# Mutating a minibinder against an Enterobacteriaceae PH domain-containing protein

A tryptophan on one helix stands out in the binding site of this PH domain-containing protein from Enterobacteriaceae, beside strands rich in hydrophobic side chains. The starting design, an 80-residue minibinder, covered this surface with its second and third helices. All structures and binding effects described here were computed, not measured.

Target sequence: MTAINIPELYGRDFLVNFDTVKYIQVSDNEDCGDLIITFTDESRLVISVGLDRDEALGWLESIYRVLAPAAFTSKNKLWR

Starting binder: HLSDEEVERLIQEERDAIVREGREMKRNGVSDKYLALFFLFQFVYAVRRAAPRLSPRQLRSFKRELGELLLRDMERVAAQ

Computed backbone of the complex, before any changes:
């Protein structure tokens, strides 16, 4: 189990258990750069990672490339 | 608020710190799932730390520029 705690930087304790991340989605809102993280208990966290939906998609695609590099590389054209 | 030169310096400082830690995690055998989530959350936290010191325009530039760099850095570190 890996968790990130950054209490000194934000004035509050915030701990994320990466083992409980179920899936990550891009927000439907075209004008914001948000990702929606759903945890195994069905709770959700909305995080701003960019200025618009294209920037949020960029993050999701890069994460996918990291997690499945061989599959993404061989199927890049098929997925677009 | 910071000057534009100070903002660019902060972007590079945050980038370098995150990449250094990500490389260490990769060397120590941390999974690519945890590495991707680390980069994602470190970006979110870097934005939160910087936001009180930035004008709205500077915050937009900070998000866009740091985000673009970290996406490329994440993929490079994971591929090593």
């Amino acid at each position: 189990m890996t968790a990130i705690n950054i209490p000194e930087l934000y004035g509050r304790d915030f701990l994320v258990n990466f083992d409980t991340v179920k899936y990550i989605q891009v927000s439907d809102n075209e004008d914001c750069g948000d990702l929606i993280i759903t945890f195994t208990d069905e709770s959700r966290l909305v995080i701003s990672v960019g200025l618009d939906r294209d920037e949020a998609l960029g993050w999701l695609e890069s994460i996918y490339r990291v997690l499945a590099p061989a599959a993404f590389t061989s199927k890049n054209k098929l997925w677009r | 608020h910071l000057s534009d030169e100070e903002v660019e310096r902060l972007i590079q400082e945050e980038r370098d710190a995150i990449v250094r830690e990500g490389r260490e995690m990769k060397r120590n055998g941390v999974s690519d799932k945890y590495l991707a989530l680390f980069f994602l959350f470190q970006f979110v936290y870097a934005v939160r730390r910087a936001a009180p010191r930035l004008s709205p325009r500077q915050l937009r530039s900070f998000k866009r520029e740091l985000g673009e760099l970290l996406l490329r850095d994440m993929e490079r570190v994971a591929a090593q």

Each candidate carried mutations in the binder and was compared with the incumbent, the best design up to that point.

## 1. Y45A

Y45A was predicted to be beneficial and became the incumbent. On the binder's second helix, the tyrosine had rested against target I6 and F14, whereas alanine only grazed target L9. Binder L37 gained contact with target V21, so removing the bulky ring may have let the helix settle more closely.

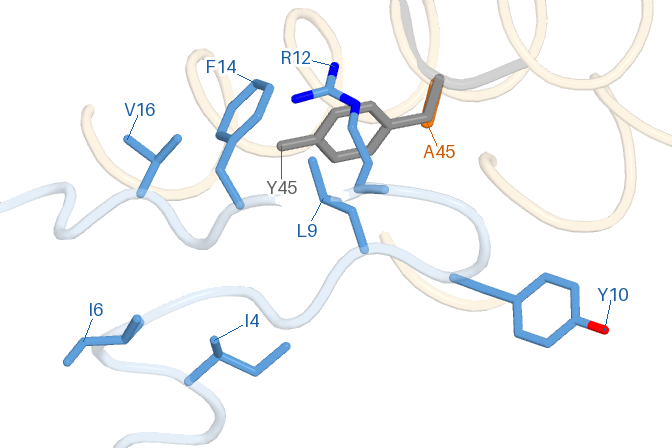
Y45A near target I6, L9 and F14, with the old side chain in gray, the new one in orange and target residues in blue. Only one of the repeated predictions is pictured each time, with dashes for its possible hydrogen bonds; the text counts only contacts that most of the models share.

## 2. L71I

L71I was predicted to be neutral and was not kept. Leucine, on the third helix, had touched target W59 and S62. Isoleucine, which branches closer to the backbone, reached only W59, at no evident cost.

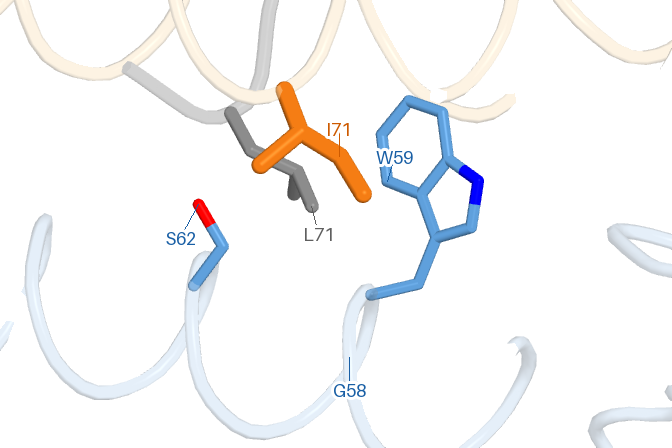
L71I beside target G58, W59 and S62.

## 3. Y34F

No real change in binding was expected from Y34F, and the incumbent stayed. Removing the hydroxyl from this second-helix residue ended its hydrogen bond to target D19. The ring remained against target F18 and added T2 and I4, which may have compensated.

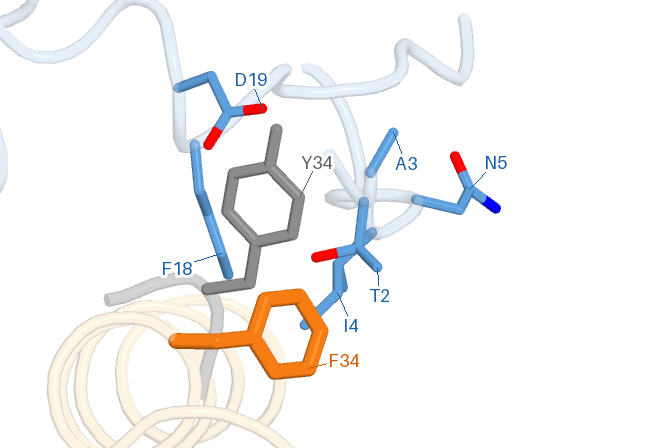
Y34F among target T2, I4, F18 and D19.

## 4. F41N/L70E

F41N/L70E was predicted to be severely deleterious and was discarded. The variant could not be placed reliably on the target. Binder F41 had occupied a hydrophobic patch of target L9, V16, F18, I37 and L45, while binder L70 had leaned on target W59. Polar or charged groups are costly to bury against such surfaces, so either mutation could have been responsible.

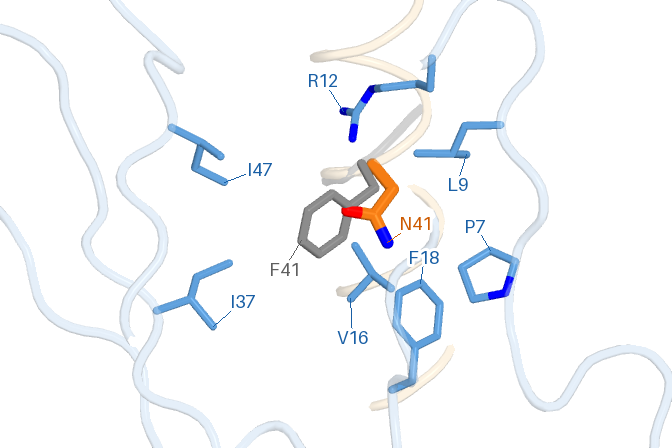
F41N near target L9, V16, F18 and I37, with the variant laid onto the earlier design's pose.

## 5. L70I

The prediction for L70I was neutral, so leucine remained. Both side chains lay against target W59, suggesting that this third-helix position accepted either shape of hydrocarbon.

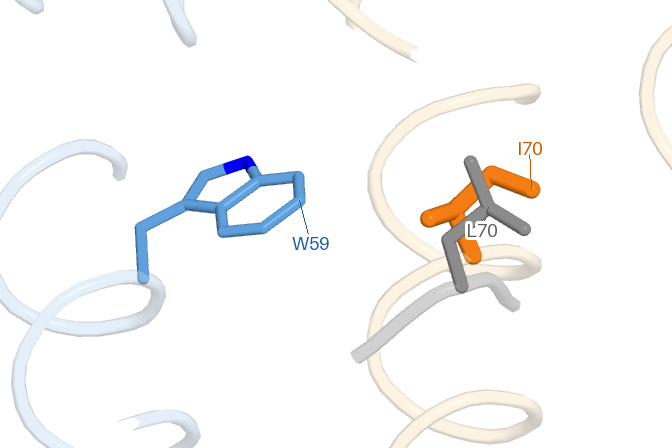
L70I next to target W59.

## 6. Y34S/G67S

Y34S/G67S was expected to bind about as well as the incumbent and was not adopted. Binder S34 gave up the hydrogen bond to target D19 and only brushed F18, while binder S67 met target W59 more fully than glycine had. Binder K33 gained a hydrogen bond to the backbone of target V21, but binder K63 and R64 lost target L51, and binder L70 lost W59. These shifts may have cancelled out.

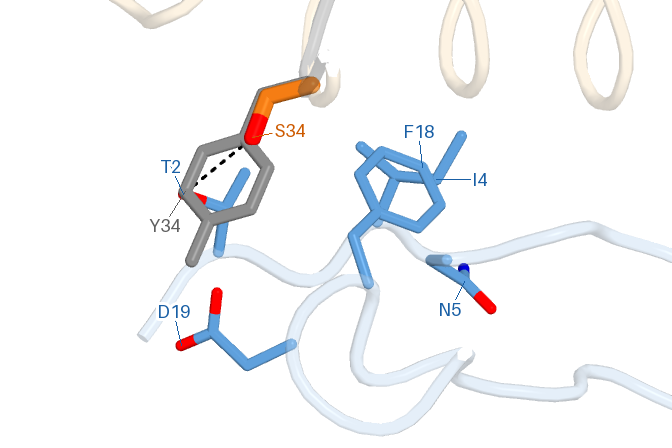
Y34S near target T2, F18 and D19.

## 7. R48Q/L71Q

R48Q/L71Q was expected to be a stronger binder and replaced the incumbent. On the second helix, R48 had made no lasting target contact, whereas glutamine reached target Y10. Binder Q71 kept leucine's contacts with target W59 and S62 and added a backbone hydrogen bond to S62. These gains apparently outweighed binder K63 and R64 slipping off target L51, though neither mutation could be credited alone.

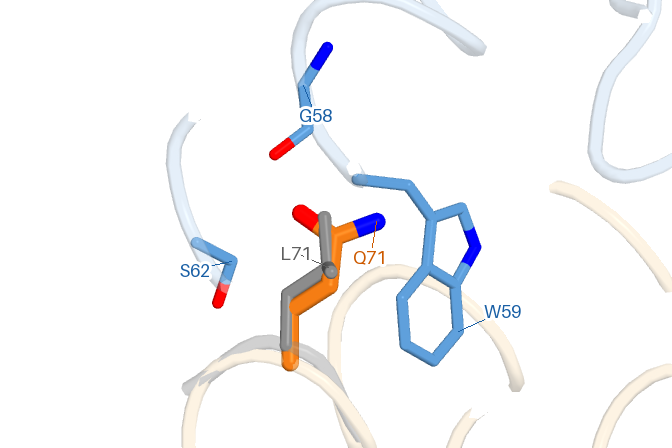
L71Q alongside target G58, W59 and S62.

## 8. L40M/Q48V

L40M/Q48V was predicted to be a far weaker binder and was dropped. Binder L40, on the second helix, had bridged target L35, I47 and W59; the unbranched methionine missed L35. Binder position 48 traded target Y10 for E8, and binder Y34 lost its hydrogen bond to target D19. A poorer fit at position 40 was plausible, but these modest changes did not fully explain so large a decline.

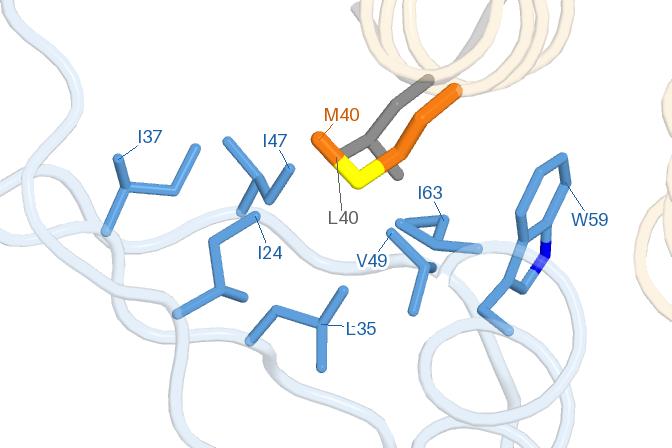
L40M among target L35, I47 and W59.

## 9. F43H/K63L

F43H/K63L was predicted to be beneficial, and both mutations joined the incumbent. Histidine preserved the second-helix ring's contacts with target V49 and W59 and added a hydrogen bond to W59. On the third helix, leucine exchanged lysine's hydrogen bond to target S48 for contact with target V49 and G50. Binder R64 also settled against target E55. A ring able to hydrogen-bond and a nonpolar partner for the strand may both have helped, but their effects were not separated.

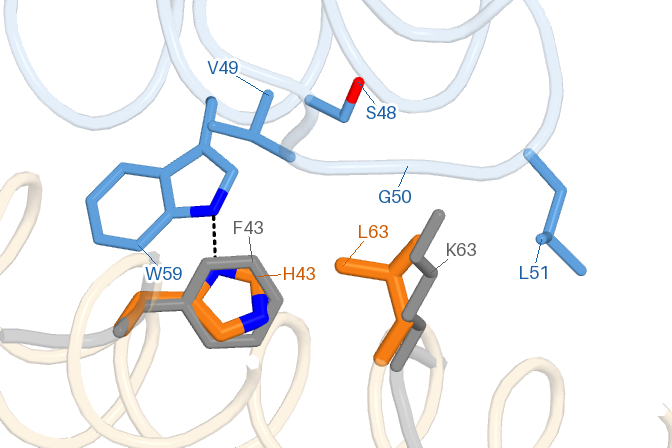
F43H and K63L around target S48, V49, G50 and W59.

## 10. D32F/Y34V

D32F/Y34V came out neutral in the prediction and was set aside. Binder F32 retained aspartate's contact with target V66 and extended to A70, while binder V34 kept target T2 and F18 but lost M1. Binder K33 hydrogen-bonded to the backbone of target F18, and binder V44 and R49 reached target L9 and E8, respectively. The extra contacts brought no net advantage.

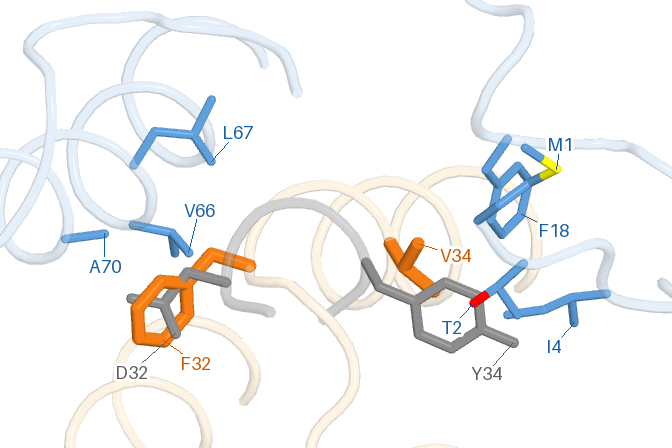
D32F and Y34V near target T2, F18, V66 and A70.

## 11. Y34M/L40V

Y34M/L40V was expected to be a weaker binder and was rejected. Binder M34 kept target F18 but lost M1 and T2. The shorter V40 still touched target W59 and I63 but no longer reached L35 and I47 on the strands. Binder F39 gained target W59, and binder Q71 lost its backbone hydrogen bond to target S62. Because position 34 had tolerated other replacements, L40V was the likelier cause, although it was not tested alone.

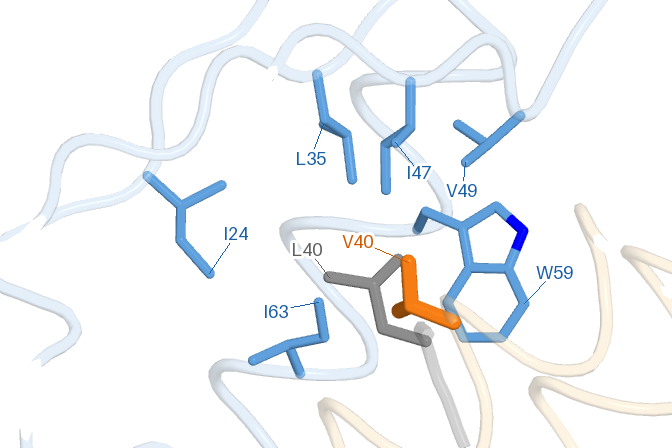
L40V among target L35, I47, W59 and I63.

## 12. Q48R/L63R

The prediction for Q48R/L63R was deleterious, and the incumbent stood. Binder Q48 had only skimmed target P7, E8 and L9; the restored arginine contacted E8 and L9 and formed a salt bridge with E8. Binder R63 touched target V49 and G50, as leucine had. The contacts alone did not explain the decline, though placing a charge against that nonpolar stretch may have cost more than the salt bridge returned.

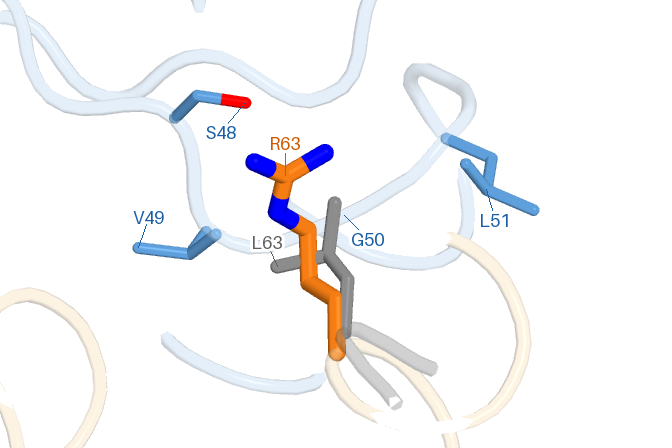
L63R beside target S48, V49, G50 and L51.

## 13. E68K

E68K was predicted to be neutral and was not carried forward. Neither side chain at this third-helix position engaged the target consistently, which probably explained why reversing the charge mattered little. Elsewhere, binder V44 gained target P7 and L9 and binder V47 gained target I6, while binder Y34 lost target T2 and binder Q71 lost its backbone hydrogen bond to target S62.

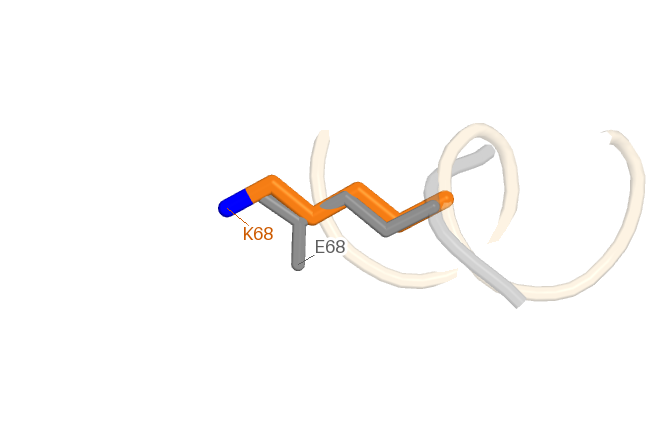
E68K, with no target residue close enough to be drawn.

## 14. D32L/Y34D

Predicted binding was essentially unchanged by D32L/Y34D, which was not kept. Binder L32 touched target V66, like the aspartate before it. Binder D34 held on to target F18, lost M1 and T2, and brought a negative charge close to target D19. Any repulsion was apparently mild or offset, perhaps by binder K33 hydrogen-bonding to the backbone of target F18.

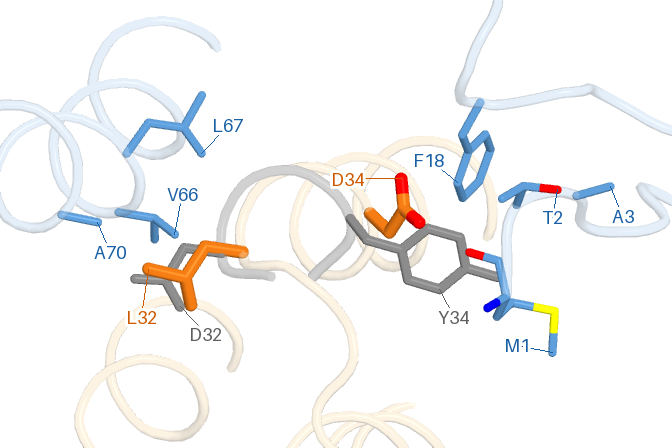
D32L and Y34D near target M1, T2, F18 and V66.

## 15. D32L

D32L alone was predicted to be neutral, leaving the incumbent in place. Leucine kept the contact with target V66, and binder K33 again bonded to the backbone of target F18. A hydrophobic side chain at this end of the second helix thus offered no evident gain, and was unlikely to have masked a large penalty from Y34D.

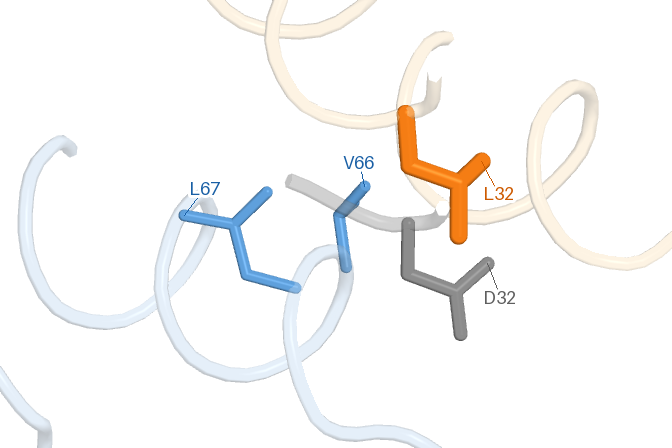
D32L next to target V66 and L67.

## 16. F41Y/R64K

F41Y/R64K was expected to be a much weaker binder and was discarded. No dependable binding arrangement emerged. Binder F41 had nestled among target I6, V16, F18, I37, L45 and I47, where an added hydroxyl would probably be crowded and lack a partner. Binder R64 had touched target L51 and formed a salt bridge with E55, which lysine could in principle preserve. This pointed toward F41Y without isolating it.

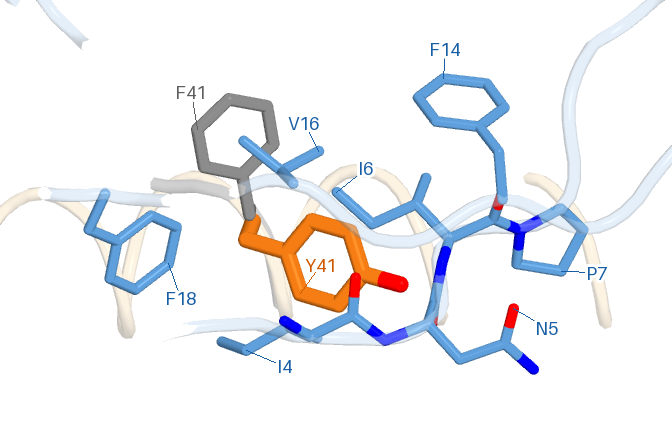
F41Y near target I6, V16 and F18, with the variant laid onto the earlier design's pose.

## 17. F38N/G67E

F38N/G67E was predicted to be strongly deleterious and was not adopted. Its position on the target was too uncertain to assign contacts. Binder F38 had only lightly touched target I4 and F18, as binder G67 had target W59. Serine had been tolerated at position 67, but the larger, charged glutamate might crowd W59 or repel target E55. Losing the F38 ring could also have destabilized the binder itself.

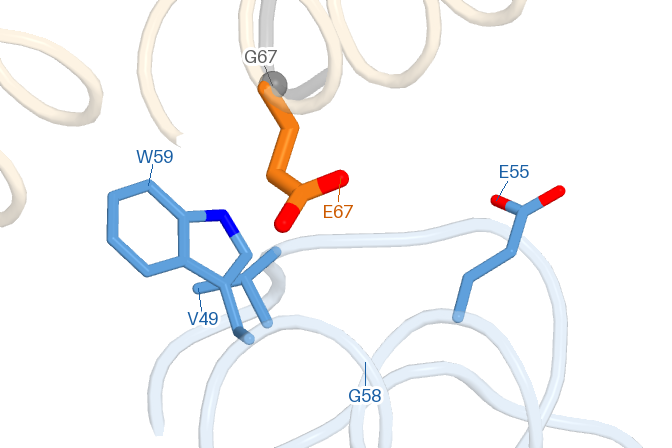
G67E near target V49, E55 and W59, with the variant laid onto the earlier design's pose.

## The final design

The best design combined F43H, Y45A, R48Q, K63L and L71Q. It was expected to be a far stronger binder than the start, and its interface was modelled with confidence.

Final binder: HLSDEEVERLIQEERDAIVREGREMKRNGVSDKYLALFFLFQHVAAVQRAAPRLSPRQLRSFLRELGELLQRDMERVAAQ

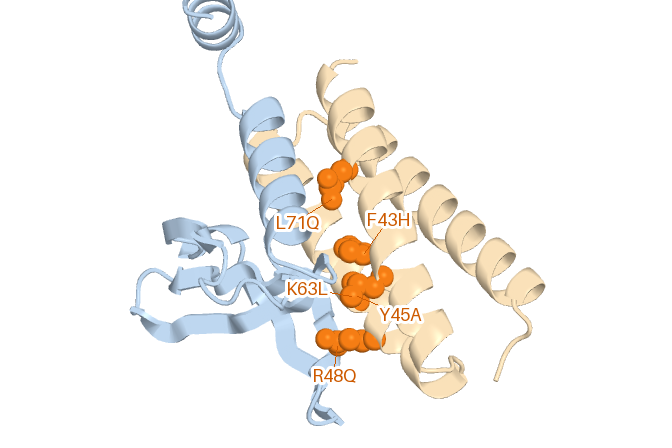
The final complex, with the target in pale blue, the binder in pale orange and side chains that differ from the start as orange spheres.

## What this target wants from a binder

The predictions favored a closely fitted hydrophobic center, with binder F41 in the patch around target V16, F18 and I37, and binder L40 spanning target L35, I47, W59 and I63. Target W59 was further enclosed by binder H43, leucine or isoleucine at 70, Q71 and M74. The preferred designs had a small residue at binder position 45 and, as pairs, H43 with L63 and Q48 with Q71. Salt bridges from binder R64 to target E55 and from binder E75 to target R65 completed the interface, although their individual worth was not established. Binder positions 32, 34 and 68 tolerated changes of chemistry with no predicted gain.

The predictions argued against polar groups at binder position 41, reshaping L40, a positive charge at 63, and a polar residue at 38 or acidic ones at 67 and 70. Each of these warnings came from paired mutations, so the blame on any single position remained an inference.